# Side-chain preferences of a nanobody against queuine tRNA-ribosyltransferase

The target is a sequence from bacterial queuine tRNA-ribosyltransferase, a tRNA-modifying enzyme. The site is a largely helical surface with adjoining loops, where charged and nonpolar side chains mix.

Target sequence: MGTPDDILKSVARGIDMFDCVLPTRAGRHGLAFTRFGRINLRNARYAEDSRPLDPQSPCPAARDYSRAYLHHLVKSNEALGGMLLTWNNLSYYQQRMQDIRTSIKAGCYADFCAEANALWEQSNKALAH

Starting nanobody: EVQLVESGGGLVQPGGSLRLSCTTSTSIFRFGGMGWYRQAPGKQRELVASINRGGNTYYADSMKGRFTISRDNARNTVFLEMNNLTTEDTAVYYCNAIEFSGGRLTGNYWGQGTQVTVSS

Predicted complex (target, then binder):
């Protein structure tokens, strides 16, 4: 892993290895990517969850819709559910790739990855709630 | 807000040495990474060296052995020691600081730059 392109490909390959091969396919199946981890909106635990996917996201799909509403759309097989989750997933991917590129250019990619992974692990424990 | 103030640039003869300083207006521990970039006329800005919160350093391949980055946490300052300078090192040198929070990059701060000129 020596070039910026090799690093980006390794991160992208890791995303594919989590059984969400493309942001659009994941969205159609009710799966949202967030900086806190994956959220499966089909899970009944979100049926009354008023929180958005990520209140600090620049993407309206992540910020302006409750998990409960998204759960309802996905459970009801409404096209809007897949569209909003796809929008979130593409925005998340672009945000993450931008952060990776900037951290590589600054020579601090390893530190950035450590911070991101730590949040993901901490949040995975919290998401059981 | 966050301010980065560079000093130590100037005119130096080939083979000479300079020490650049970059002082932050806030605690240096706020930043996950700090570093020096340079931009020569007509060229893209390029990384020279970086140092993380824990003191680990990274150098661009062309700078190895001649340049040393270090930090003084008590003074909120990062240094670049430049030795054996050549005319090809003539550029504006910029201090940079990168902030991570909440699993994402939340700040990317730049100084105004300090001119380094290597000329006989």
């Amino acid at each position: 892993m020596g070039t910026p392109d090799d690093i980006l490909k390794s991160v992208a390959r890791g995303i594919d290895m989590f059984d969400c091969v493309l942001p659009t396919r994941a969205g159609r199946h009710g799966l949202a990517f967030t900086r806190f981890g994956r959220i499966n909106l089909r899970n009944a635990r979100y049926a009354e969850d008023s929180r958005p996917l990520d209140p600090q996201s620049p993407c309206p799909a992540a910020r302006d819709y409750s998990r409960a509403y998204l759960h309802h759309l996905v459970k009801s097989n409404e096209a809007l559910g897949g569209m909003l989750l796809t929008w979130n997933n593409l925005s998340y991917y672009q945000q993450r790739m931008q952060d990776i590129r900037t951290s590589i250019k600054a020579g601090c990619y390893a530190d950035f990855c450590a911070e991101a992974n730590a949040l993901w692990e901490q949040s995975n424990k919290a998401l059981a709630h | 807000e966050v301010q980065l103030v560079e000093s130590g640039g100037g005119l130096v003869q080939p083979g000479g040495s300079l020490r650049l300083s970059c002082t932050t207006s806030t605690s240096i521990f706020r930043f996950g990474g700090m570093g020096w970039y340079r931009q020569a006329p007509g060229k893209q800005r390029e990384l020279v060296a970086s140092i993380n919160r824990g003191g680990n350093t990274y150098y661009a391949d062309s700078m190895k052995g001649r340049f040393t980055i270090s930090r003084d946490n008590a003074r909120n300052t990062v240094f670049l020691e430049m030795n054996n300078l050549t005319t090809e090192d003539t550029a504006v040198y910029y201090c940079n600081a990168i902030e991570f929070s909440g699993g994402r990059l939340t700040g990317n701060y730049w100084g105004q730059g300090t001119q380094v000129t290597v000329s006989s």

Each chain is numbered sequentially, not by an antibody scheme. Initially, the binder's CDR3 lies across the target's helices, while CDR2 and the framework meet the region around target Ala106 and Gly107. Every structure and outcome here is computed rather than measured.

## 1. Leu105 to Ile

Changing binder Leu105 to Ile, in CDR3, comes out ahead in the prediction and gives the new running best. Isoleucine keeps the backbone hydrogen bond to target Asp99 and the packing against Asp99 and Thr102, and also reaches Ser103 and Phe112. Branching nearer the backbone probably fits this partly nonpolar patch better.

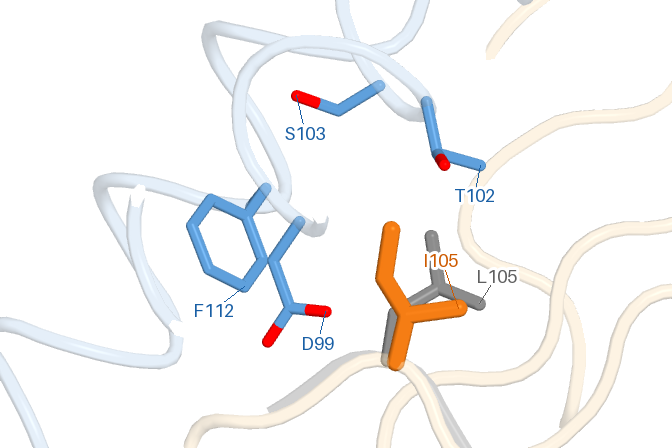
Leu105 to Ile, with the old side chain gray, the new one orange, and target Asp99, Thr102, Ser103 and Phe112 blue. These views use one predicted model apiece and draw its polar contacts as dashes; the discussion ignores those that don't recur across predictions.

## 2. Gly54 to Asp, Ile98 to Asn, Ile105 to Leu

Gly54 to Asp in CDR2, with Ile98 to Asn and Ile105 to Leu in CDR3, scores far below the running best. No reliable complex emerges. Ile98 had rested against target Ala106 and Cys108, which may suit a polar amide poorly, but the substitutions' effects cannot be separated.

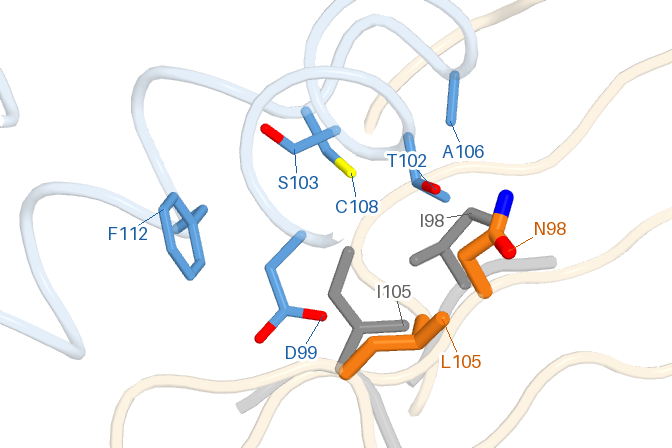
Ile105 to Leu and Ile98 to Asn, with target Thr102, Ala106, Cys108 and Phe112.

## 3. Phe100 to Ser, Ser101 to Asn

The calculation strongly disfavors the CDR3 pair Phe100 to Ser and Ser101 to Asn. The phenyl ring had covered target Cys108, Asp111, Phe112 and Glu115. Serine offers only a hydrogen bond to Glu115, and Asn101 stays peripheral, so lost aromatic packing is the likeliest cause.

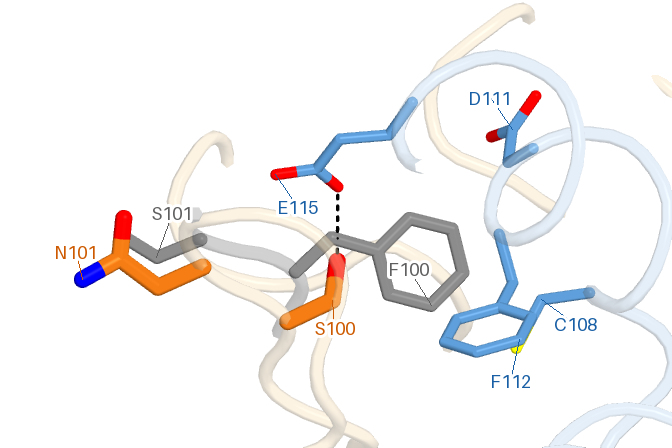
Phe100 to Ser and Ser101 to Asn, with target Cys108, Asp111, Phe112 and Glu115.

## 4. Ile98 to Leu, Arg104 to Leu

Ile98 to Leu with Arg104 to Leu, both in CDR3, scores above the running best and replaces it. Binder Arg104 had sat beside the likewise positive target Arg35, whereas leucine settles against target Tyr92, Gln95 and Arg96. The binder's Gly102 backbone switches its hydrogen bond from Arg35 to Tyr92. Since Leu98 only grazes target Ala106 and Cys108, relieved repulsion and new packing at position 104 seem the better explanation.

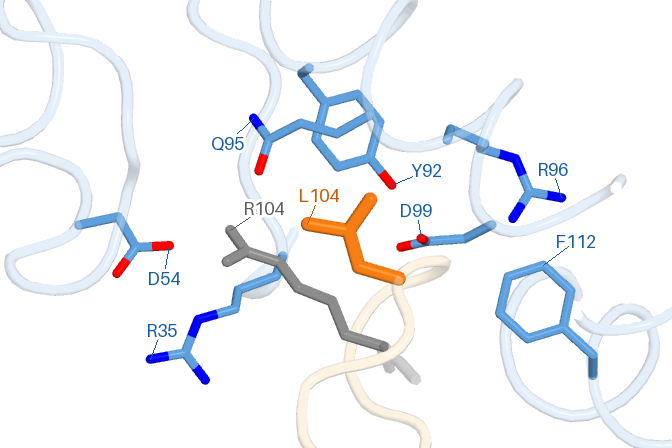
Arg104 to Leu, with target Arg35, Tyr92, Gln95 and Arg96.

## 5. Leu104 to Arg, Ile105 to Leu

Reverting Leu104 to Arg and Ile105 to Leu leaves the variant far behind in the prediction. It cannot be placed reliably on the target. Both positions had supplied nonpolar packing, but the contacts do not explain so large a drop in a sequence that differs from the start only by Leu98.

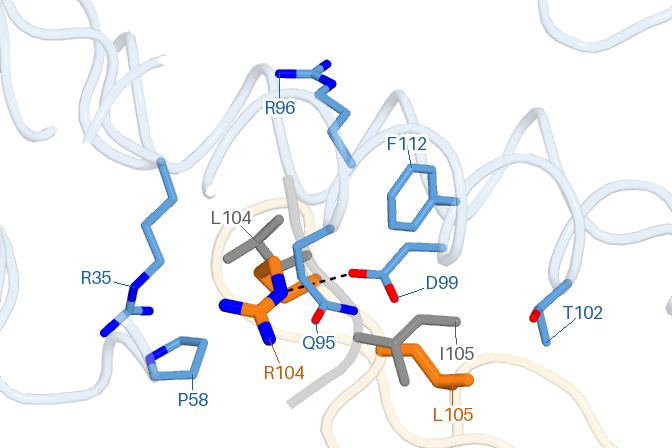
Leu104 to Arg and Ile105 to Leu, with target Arg35, Gln95, Asp99 and Phe112.

## 6. Gly33 to Asn

Gly33 to Asn, in CDR1, scores about level with the running best and is not kept. Asparagine leans on target Cys108, which glycine scarcely reached, while binder Phe100 loses contact with target Asp111. These changes may cancel.

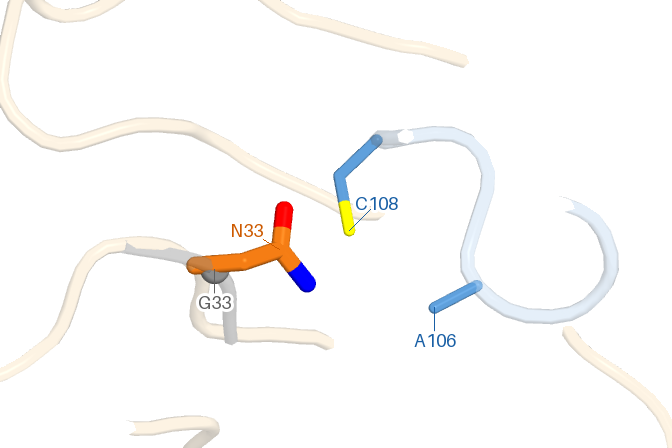
Gly33 to Asn, with target Ala106 and Cys108.

## 7. Phe29 to Leu, Leu104 to Arg

Combining Phe29 to Leu, in CDR1, with Leu104 to Arg is disfavored by the calculation. Position 29 has no stable target contact either way. Arg104 hydrogen-bonds to target Gln95 and the Gln56 backbone, but leaves Tyr92 and Arg96 and returns beside Arg35. The new bonds apparently fail to offset repulsion and lost packing. Unlike variant 5, this design retains Ile105 and a defined interface, which suggests that the isoleucine matters.

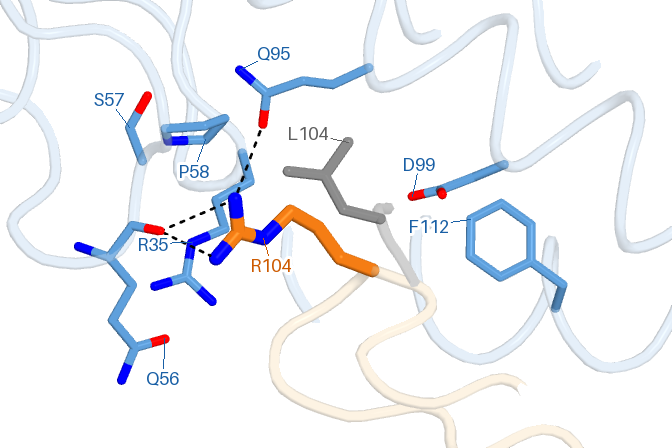
Leu104 to Arg, with target Arg35, Gln56 and Gln95.

## 8. Gly33 to Asp, Asn52 to Tyr

With Gly33 to Asp and the CDR2 substitution Asn52 to Tyr, the variant scores far below the running best. Its position on the target is uncertain. Asn52 had hydrogen-bonded to target Asp111, where tyrosine may be too bulky, and that same acid might repel binder Asp33.

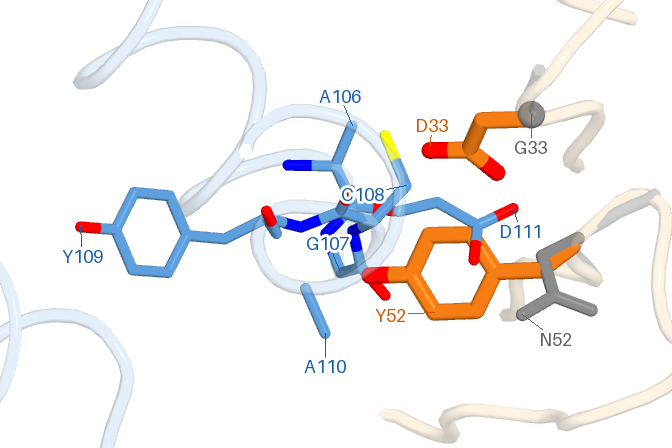
Asn52 to Tyr and Gly33 to Asp, laid onto the earlier design's pose, with target Gly107, Cys108 and Asp111.

## 9. Asn52 to Pro, Tyr58 to Asp, Leu104 to His

Asn52 to Pro and Tyr58 to Asp in CDR2, together with Leu104 to His, come out behind in the prediction. Proline touches target Cys108 and Asp111 but cannot donate a hydrogen bond, and Asp58 largely gives up tyrosine's contact with target Gly107. His104 bonds to target Asp99 but leaves Tyr92 and Arg96. New hydrogen bonds from binder Ser50 and Gly54 seem insufficient compensation, particularly as Phe100 also loses some packing.

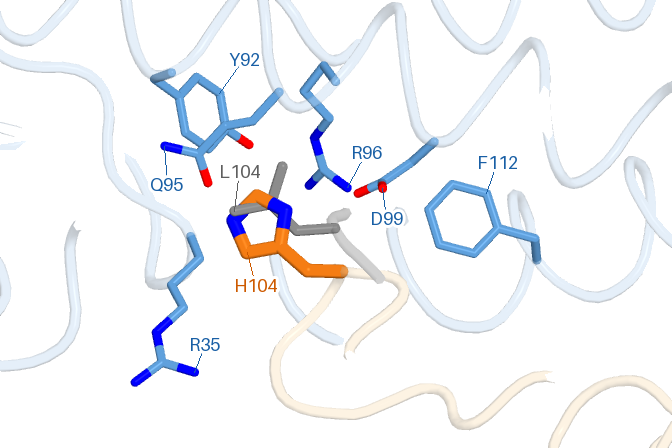
Leu104 to His, with target Arg35, Tyr92, Gln95, Arg96 and Asp99.

## 10. Gly32 to Asp, Gly33 to Asn, Ser101 to Arg

Gly32 to Asp and Gly33 to Asn in CDR1, with Ser101 to Arg in CDR3, are favored by the calculation and carried forward. Asn33 meets target Cys108, Arg101 lies against target Phe36, and Asp32 has no persistent target partner. Target Glu115 loses its salt bridge with binder Arg53 but gains hydrogen bonds from the Gly102 and Gly103 backbones. This may anchor CDR3 better, though no single substitution can be credited.

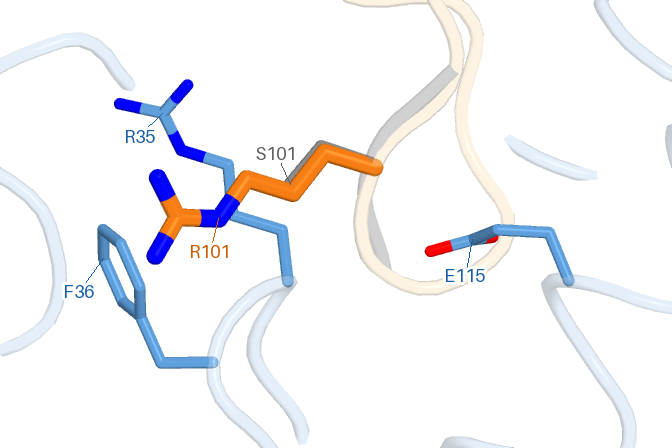
Ser101 to Arg, with target Arg35, Phe36 and Glu115.

## 11. Arg101 to Tyr, Gly103 to Arg, Ile105 to Leu

A variant carrying Arg101 to Tyr, Gly103 to Arg and Ile105 to Leu falls far behind in the prediction. No trustworthy arrangement results. The Gly103 backbone had bonded to target Arg96 and Glu115, and a long, positive side chain could distort the loop or repel Arg96. The other substitutions may contribute.

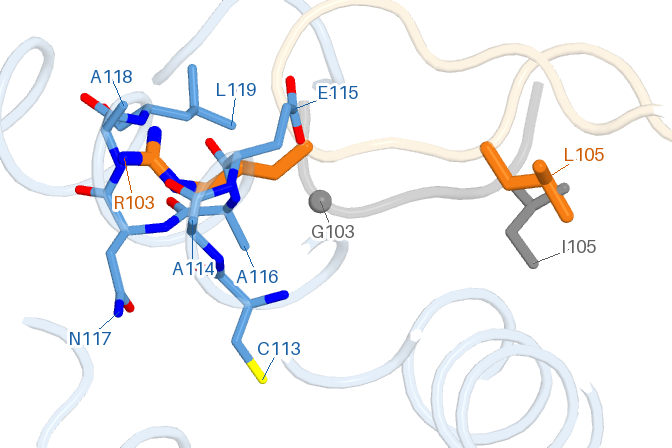
Gly103 to Arg and Ile105 to Leu, laid onto the earlier design's pose, with target Glu115, Ala116 and Leu119.

## 12. Phe29 to Leu, Arg101 to Ser, Leu104 to Trp

Together, Phe29 to Leu, Arg101 to Ser and Leu104 to Trp score below the running best. Position 29 remains outside the interface, and Ser101 loses target Phe36. Tryptophan keeps leucine's partners and adds target Arg35, but binder Gly102 loses its bond to target Tyr92, perhaps because the large ring shifts the loop.

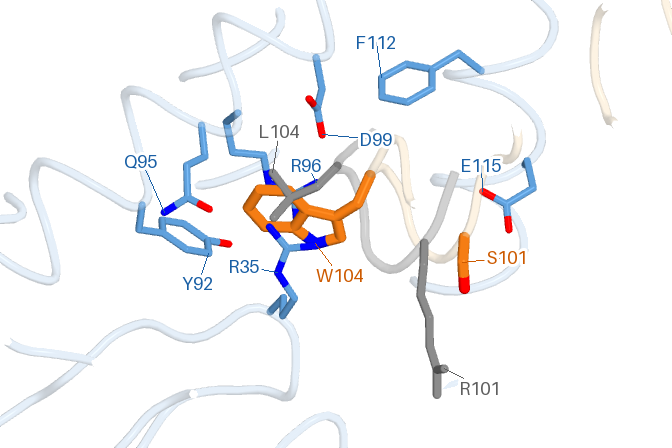
Leu104 to Trp and Arg101 to Ser, with target Arg35, Tyr92, Gln95, Arg96 and Glu115.

## 13. Arg101 to Ser

Arg101 to Ser alone roughly ties in the prediction, so the running best keeps arginine. Contact with target Phe36 disappears, while binder Leu104 gains target Arg35. Arg101 therefore seems dispensable, and variant 12's deficit more probably reflects tryptophan. Variant 10's advantage may depend on Asp32, alone or with Asn33, although their direct contacts do not explain how.

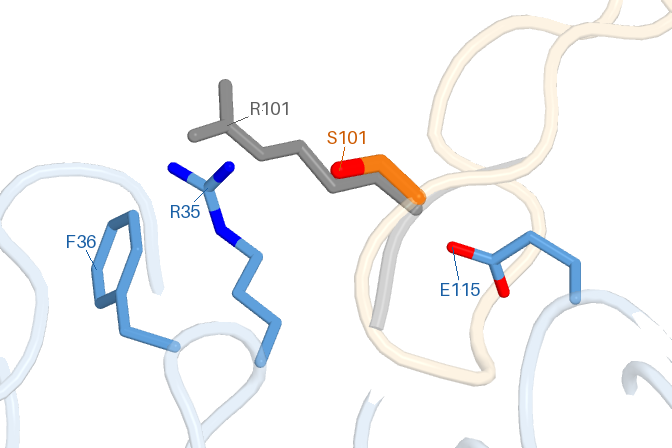
Arg101 to Ser, with target Arg35, Phe36 and Glu115.

## 14. Leu98 to Tyr, Ile105 to Met, Thr106 to Pro

The CDR3 substitutions Leu98 to Tyr, Ile105 to Met and Thr106 to Pro are strongly disfavored by the calculation. Without a dependable complex, the causes are conjectural. Tyrosine may crowd target Ala106 and Cys108, flexible methionine may fit less snugly than isoleucine, and proline may strain the backbone beside the bond to target Asp99.

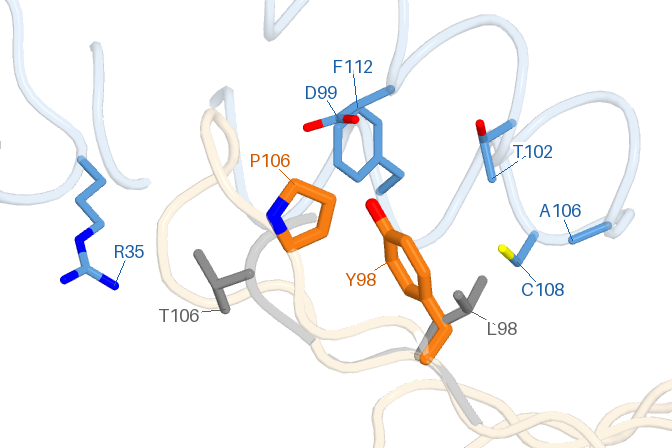
Leu98 to Tyr and Thr106 to Pro, laid onto the earlier design's pose, with target Arg35, Asp99, Ala106 and Cys108.

## 15. Asn52 to Arg, Gly103 to Asp

Pairing Asn52 to Arg with Gly103 to Asp scores far below the running best. The binder's placement is unresolved. Arginine complements target Asp111 in charge but may be too long, while aspartate could restrict the glycine-rich loop or repel target Glu115.

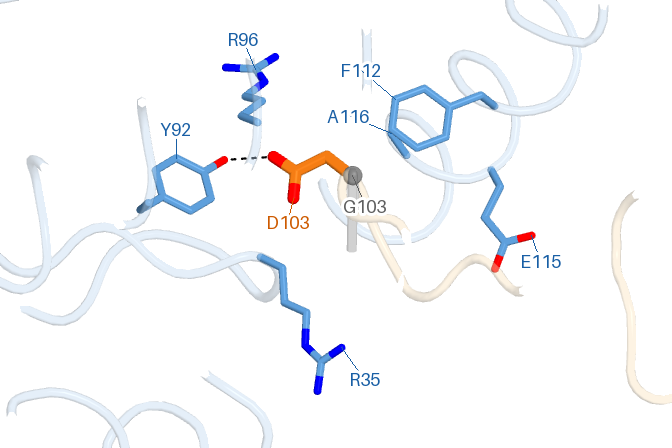
Gly103 to Asp, with target Tyr92, Arg96, Phe112 and Glu115.

## The resulting design and the target's preferences

Variant 10 is the overall best and comes out far ahead of the start in the prediction. It carries Gly32 to Asp, Gly33 to Asn, Ile98 to Leu, Ser101 to Arg, Arg104 to Leu and Leu105 to Ile.

Final nanobody: EVQLVESGGGLVQPGGSLRLSCTTSTSIFRFDNMGWYRQAPGKQRELVASINRGGNTYYADSMKGRFTISRDNARNTVFLEMNNLTTEDTAVYYCNALEFRGGLITGNYWGQGTQVTVSS

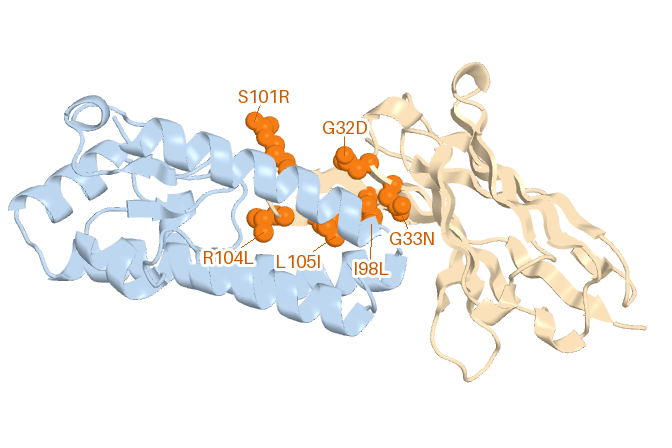
The final complex, with the target pale blue, the binder pale orange and side chains that differ from the start as orange spheres.

The predictions favor an interface carried by CDR3: aromatic Phe100 over target Cys108 and Phe112, medium-sized nonpolar Leu104 against target Tyr92, Gln95 and Arg96, and β-branched Ile105 against target Thr102 and Phe112. They also support keeping binder Gly102 and Gly103 for their backbone hydrogen bonds, and a compact donor, Asn52, facing target Asp111. Binder position 101 accepts serine or arginine.

The calculations disfavor variants with positive charge or a ring at binder position 104, a charged replacement for Gly103, a small polar residue at 100, bulk or proline at 52, or asparagine or tyrosine at 98. These cautions come from combined substitutions, so each remains an inference.